The target is a BIG2 domain-containing protein, possibly a single domain of it.

Target sequence: MMADTFKIYKEDTVIVEGASPLSITGVAANTQISAGTYKATRVKDNKESDKVDIPGFKTLPIAVTGVTLNKTTLAKIVGETEKLTATVVPANATDKTVTWTTSDAKIATVGADGTVKAIVGGSATITAKAGTKSATCEVTVKTAE

Starting minibinder sequence: MTKEEKKALKKEYEKAVKANEKSNEPFVFRFAGGYAFFIIRAPNGVAIDYEALMEFLEKLESQ

Folding the sequences together gives this model.
């Protein structure tokens, strides 16, 4: 028995055809698609069936795969500040929100924009997190002499 | 299948599709008699077992 082929339509334009299974591509991430937005036909013996609605679906988000910092170590004197910059990959991740934490706010603080402030002598680890990924910067604070 | 069975199964299918529309899990519908089809979502689209889906829908619409 010869296998049938299929055509996938969007707004009466064939976007892909071939043997099953087929993929619909070119859809934005994290996007709800209503039932019937795409339609399918079967082609058997060069005869094409009537169109059938494809069920609705939601595409997945694009996950964060990595976070990097412009610096992984800092040496500062009490009262100094420095802004750390986080880079989240891929650039088109659906949620690129970065949250910042410090291991010891008594030694060094970090603001929501990544600005580190040296408070008192010691060491603290600053962490930038996006999704399930993170990166750290080790901060050493010294008193002025 | 009787007309009543086709109607009931079509309702079950439509309910299952609606419930799965926003799920991140693969959608698999199991038809009585052991048929199944899948919809697997990705960030840029979906993969669908069209042969199984079309076969199932054709059975629902046969007169």
């Amino acid at each position: 028995m010869m296998a049938d082929t299929f055509k996938i339509y969007k707004e009466d334009t064939v976007i892909v055809e071939g043997a099953s299974p087929l993929s619909i591509t070119g859809v934005a991430a994290n996007t709800q698609i209503s039932a019937g937005t795409y339609k399918a036909t079967r082609v058997k013996d060069n005869k094409e069936s009537d169109k059938v609605d494809i069920p609705g679906f939601k595409t997945l988000p694009i996950a964060v795969t990595g976070v990097t910092l412009n610096k992984t170590t800092l040496a500062k004197i009490v009262g100094e500040t420095e802004k750390l910059t986080a880079t989240v990959v891929p650039a088109n991740a659906t949620d690129k929100t970065v949250t910042w934490t410090t291991s010891d706010a008594k030694i060094a603080t970090v603001g929501a924009d990544g600005t580190v402030k040296a408070i008192v002598g010691g060491s603290a680890t600053i962490t930038a997190k996006a999704g399930t990924k993170s990166a750290t910067c080790e901060v050493t604070v010294k008193t002025a002499e | 299948m009787t007309k009543e069975e086709k109607k009931a199964l079509k309702k079950e299918y439509e309910k299952a599709v609606k419930a799965n529309e926003k799920s991140n899990e693969p959608f698999v519908f199991r038809f009585a008699g052991g048929y199944a089809f899948f919809i697997i979502r990705a960030p840029n689209g979906v993969a669908i077992d069209y042969e199984a889906l079309m076969e199932f829908l054709e059975k629902l619409e046969s007169q």

All structures and binding outcomes described here come from prediction rather than measurement.

## Step 1: E21F

Predicted affinity for the target after E21F is unchanged. In the binder's first helix, E21 rests against target G56 and shares a backbone hydrogen bond with target K58. Phenylalanine loses that bond but adds contact with target F57, while binder L53 settles against target P55. These changes may offset each other, and the starting design remains the parent sequence.

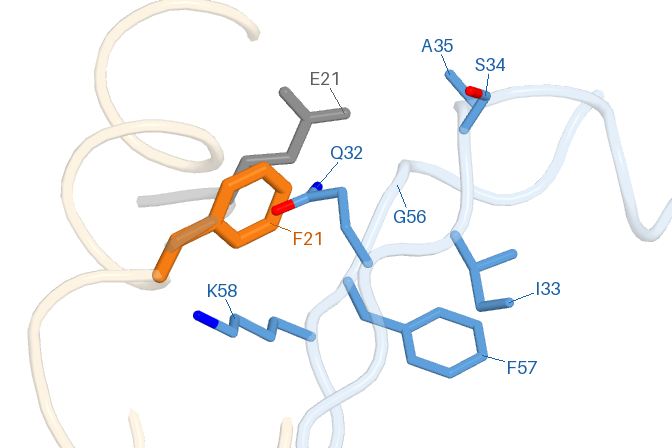
E21F beside target G56, F57 and K58, with the old side chain in gray, the new one in orange and target residues in blue. Each close-up shows one of several predicted models, with close polar atoms joined by dashes; some don't hold up in repeat predictions, and the text doesn't count them.

## Step 2: D49N

D49N leaves predicted binding unaffected. In the loop before the binder's second helix, aspartate and asparagine both hydrogen-bond to target S20, so the negative charge appears dispensable. The parent sequence keeps D49.

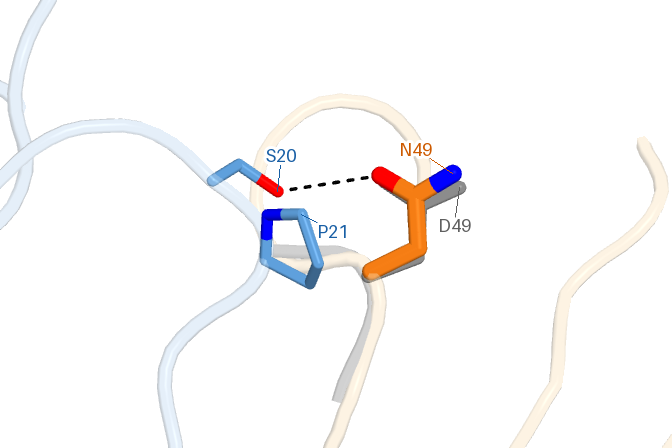
D49N with target S20 and P21.

## Step 3: L53P

With L53P, the binder is expected to fall far behind the parent sequence, and the replacement is discarded. L53 only grazes target P55, yet the variant cannot be placed reliably on the target. Proline lacks a backbone NH and probably disrupts the binder's second helix, where this residue sits.

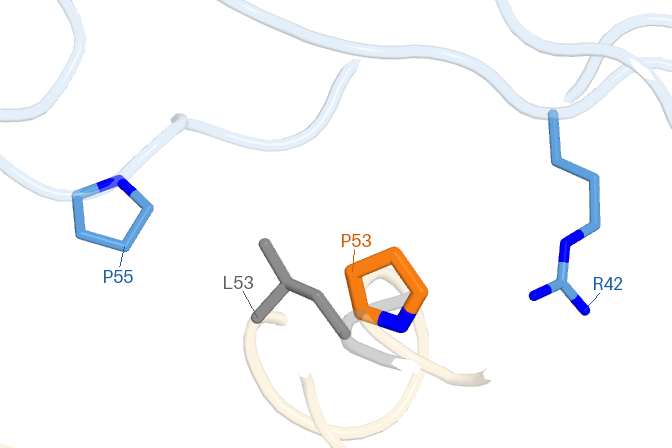
L53P with target R42 and P55.

## Step 4: K22R

Variant K22R is modelled as equivalent to the parent sequence and is not retained. Both positively charged side chains only brush target Q32 and K58 from the first helix, consistent with a peripheral role.

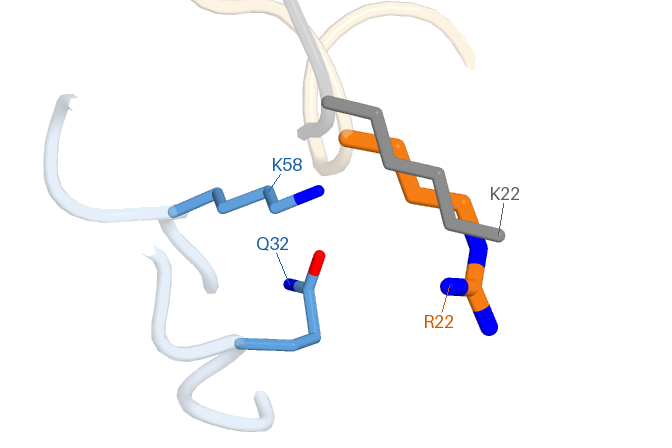
K22R with target Q32 and K58.

## Step 5: M54R

Our model suggests that M54R severely hinders recognition of the target. From the second helix, M54 lies against target F6, A40, T41, R42 and V52, whereas the arginine variant has no dependable binding mode. A charged group probably suits this largely nonpolar patch poorly, especially beside target R42. Methionine stays.

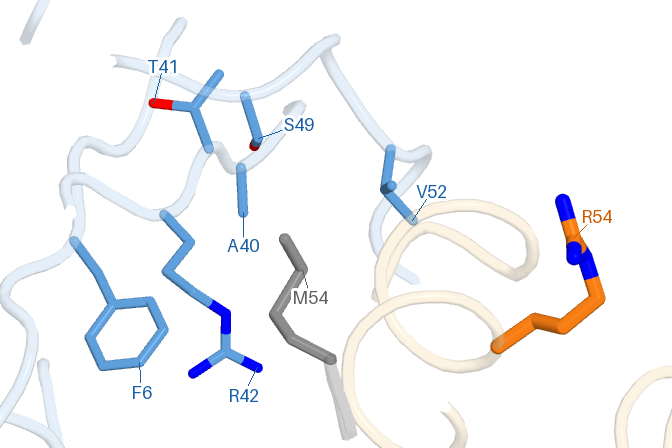
M54R, laid onto the earlier design's pose, with target F6, A40, T41, R42 and V52.

## Step 6: Y13F

Predicted affinity after Y13F is about the same. Removing the hydroxyl from this first-helix residue turns a marginal contact with target P55 into a fuller one, apparently too small a change to matter. The replacement is not kept.

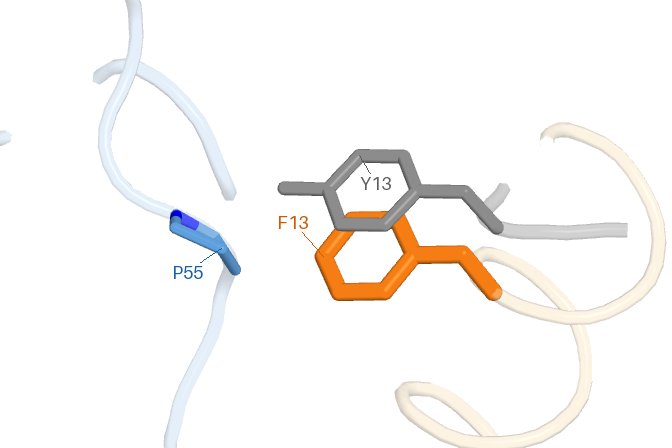
Y13F with target P55.

## Step 7: M54N

The result for M54N is poorer predicted binding, though the drop is smaller than with arginine. The position of the binder again becomes uncertain. Asparagine is uncharged but short and polar, so both results suggest that the patch around target F6, A40 and V52 needs methionine's nonpolar bulk. The parent sequence keeps M54.

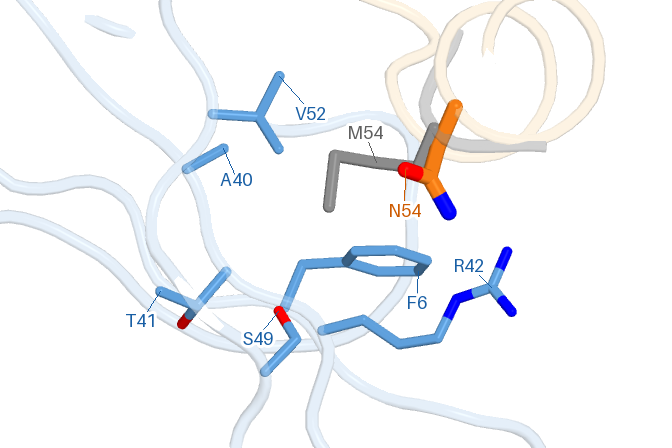
M54N with target F6, A40, T41, R42 and V52.

## Step 8: E21D

With E21D, the binder is expected to track the parent sequence closely. The shorter aspartate gives up glutamate's contacts with target G56 and K58 and forms no lasting new ones. Together with E21F, this suggests that binder position 21 contributes little. The replacement is set aside.

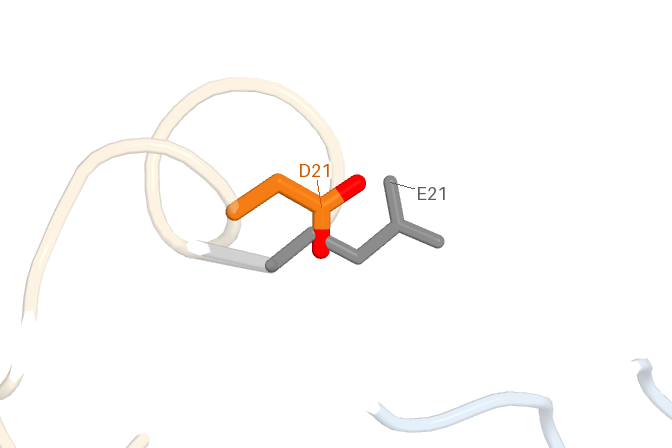
E21D, with the old binder laid onto the new pose and no target residue close enough to draw.

## Step 9: G33S

Variant G33S is predicted to bind much like the parent sequence and is not adopted. Neither glycine nor serine in this binder loop engages the target consistently, and the loop seems to accommodate the small side chain.

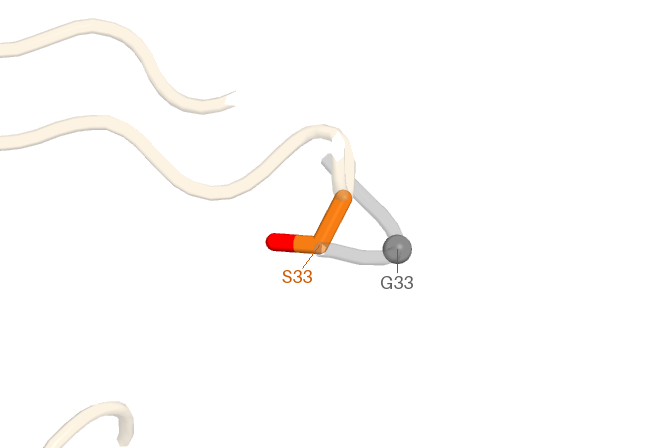
G33S, with no target residue close enough to draw.

## Step 10: Y50I

Our model suggests that Y50I greatly enhances recognition of the target. In the second helix, Y50 contacts target F6, I8, L22, A40 and I54, and its backbone hydrogen-bonds to target S20. Isoleucine keeps all of these except I8 and also rests against S20, while binder I48 gains contact with target I54.

A compact aliphatic side chain may fit this hydrophobic site better than a large ring with a polar hydroxyl, letting the neighbouring binder strand sit more snugly. The Y50I variant becomes the parent sequence.

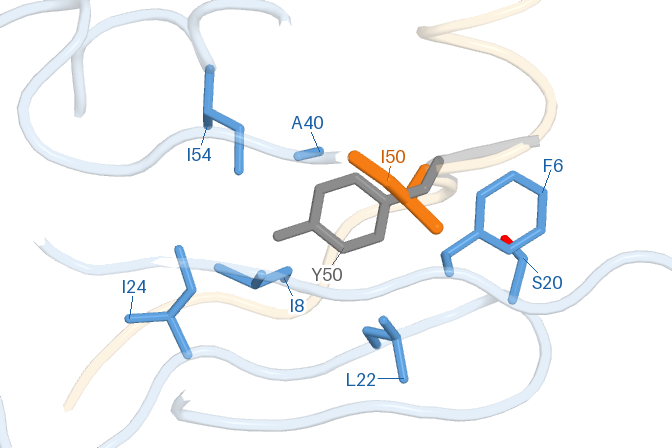
Y50I with target F6, I8, S20, L22, A40 and I54.

## Step 11: V17L

Predicted affinity after V17L is essentially unchanged. Valine and leucine both offer nonpolar contact to target P55 from the first helix. Binder L53 gains contact with P55 and binder E21 loses contact with target G56, with no apparent net benefit. V17 stays.

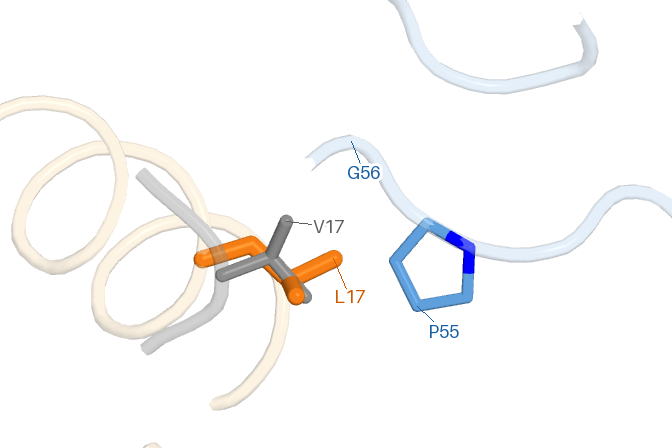
V17L with target P55 and G56.

## Step 12: I39V

I39V has no appreciable effect on computed binding and is not carried forward. In the current parent sequence, this second-strand isoleucine only skims target P55, so little is likely lost when the shorter valine falls out of contact. Elsewhere, binder N24 and L53 gain contact with target L60 and P55, respectively, and binder E21 loses contact with target G56.

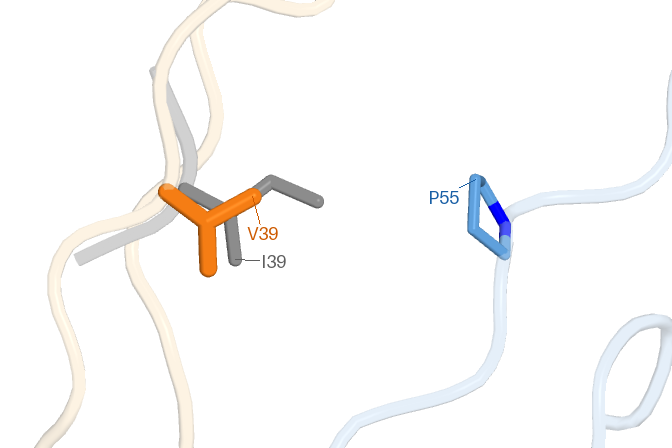
I39V with target P55.

## Step 13: A47N

With A47N, the binder is expected to match the parent sequence. In the third strand, alanine makes only faint contact with target L22 and S23. Asparagine reaches target P21 and hydrogen-bonds to target S23, and binder L53 again meets target P55. The new bond may merely replace one to water, and A47 is retained.

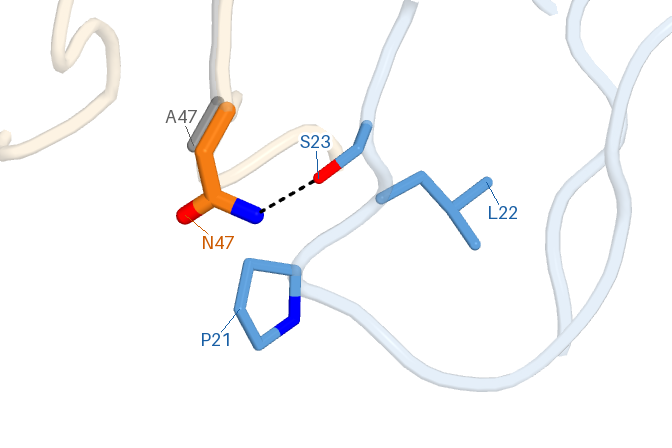
A47N with target P21, L22 and S23.

## Step 14: E51F

Variant E51F is modelled as on a par with the parent sequence and is not kept. Both second-helix residues contact target F6 and form a backbone hydrogen bond to target S20. Phenylalanine removes a negative charge close to target D4, and binder E55 gains a salt bridge with target R42. Both changes look favorable, so the contacts do not explain the flat result.

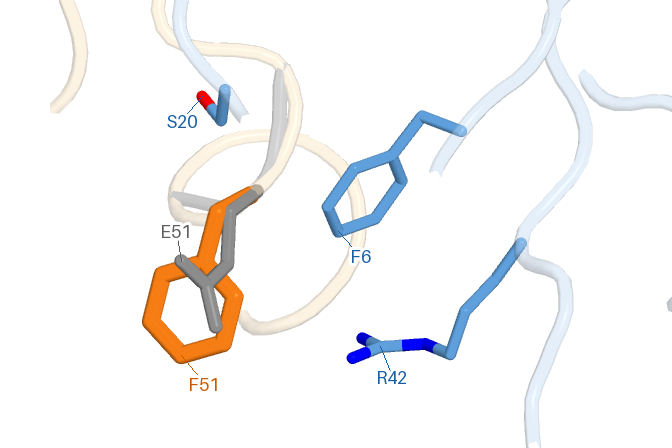
E51F with target F6, S20 and R42.

## Step 15: R41K

Our model suggests that R41K enhances recognition of the target. In the second strand, arginine lies against target L60 and hydrogen-bonds to the backbone of target K58. Lysine keeps the L60 contact but loses the bond. Meanwhile, binder N20 gains a hydrogen bond to the backbone of target G56, and binder N24 and L53 gain contact with target L60 and P55.

The slimmer lysine may let nearby binder residues settle closer, although the N24 and L53 contacts also arise in neutral variants and probably do not account for the gain alone. R41K joins Y50I in the parent sequence.

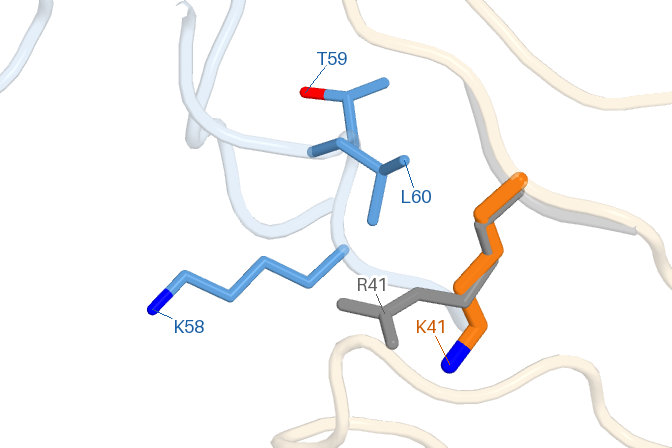
R41K with target K58, T59 and L60.

## Step 16: A42P

Predicted affinity after A42P is sharply reduced, and the replacement is dropped. Alanine and proline both show a backbone hydrogen bond with target L60, so the contacts do not explain the loss. Proline's rigid ring and missing NH may strain the binder's second strand just before P43 and N44, which also bond to the target backbone.

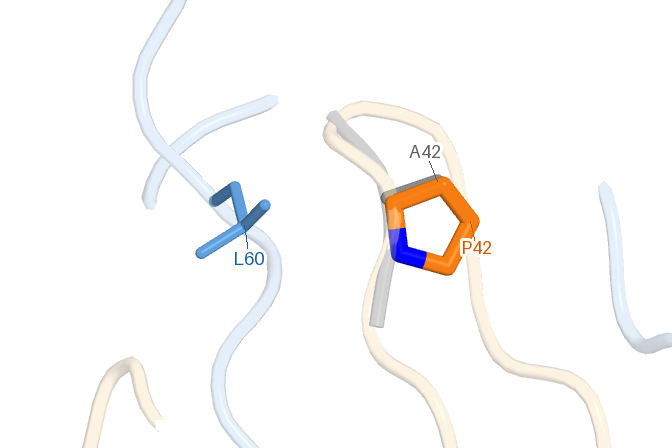
A42P with target L60.

## Final design

The best design is R41K/Y50I. It is predicted to bind far better than the starting design, and its interface is modelled with confidence.

Final sequence: MTKEEKKALKKEYEKAVKANEKSNEPFVFRFAGGYAFFIIKAPNGVAIDIEALMEFLEKLESQ

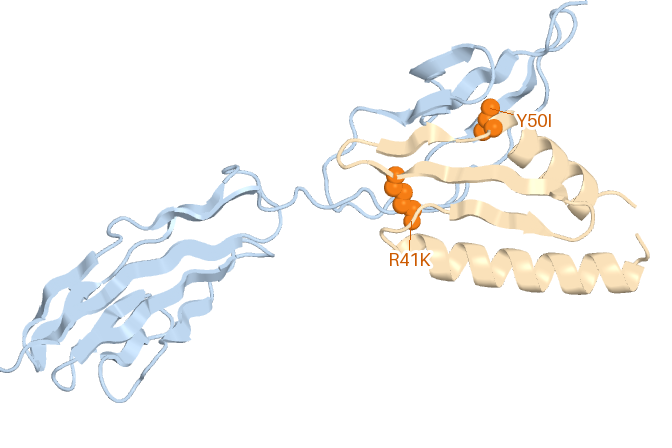
The final complex, with the target in pale blue, the binder in pale orange and the side chains that differ from the start as orange spheres.

## What the predictions favor

The predictions favor nonpolar side chains from the binder's second helix against the target's hydrophobic surface. Binder position 50 prefers isoleucine to tyrosine beside target F6, L22, A40 and I54. Position 54 prefers methionine to the charged or polar residues tried against target F6, A40 and V52.

Backbone hydrogen bonds align the rest of the modelled interface. Binder V46 and I48 pair with target I24 and L22 and add nonpolar contact, while binder A42, P43 and N44 bond to target L60, A29 and G26/V27, respectively. Of these five binder positions, only 42 is tested. Next to it, position 41 favors lysine over arginine against target L60.

The replacements tried at binder positions 13, 17, 21, 22, 33, 39, 47, 49 and 51 barely alter predicted binding, even when they add contacts. The changes to avoid are proline at binder position 42 or 53, arginine or asparagine at 54, and a return to tyrosine at 50.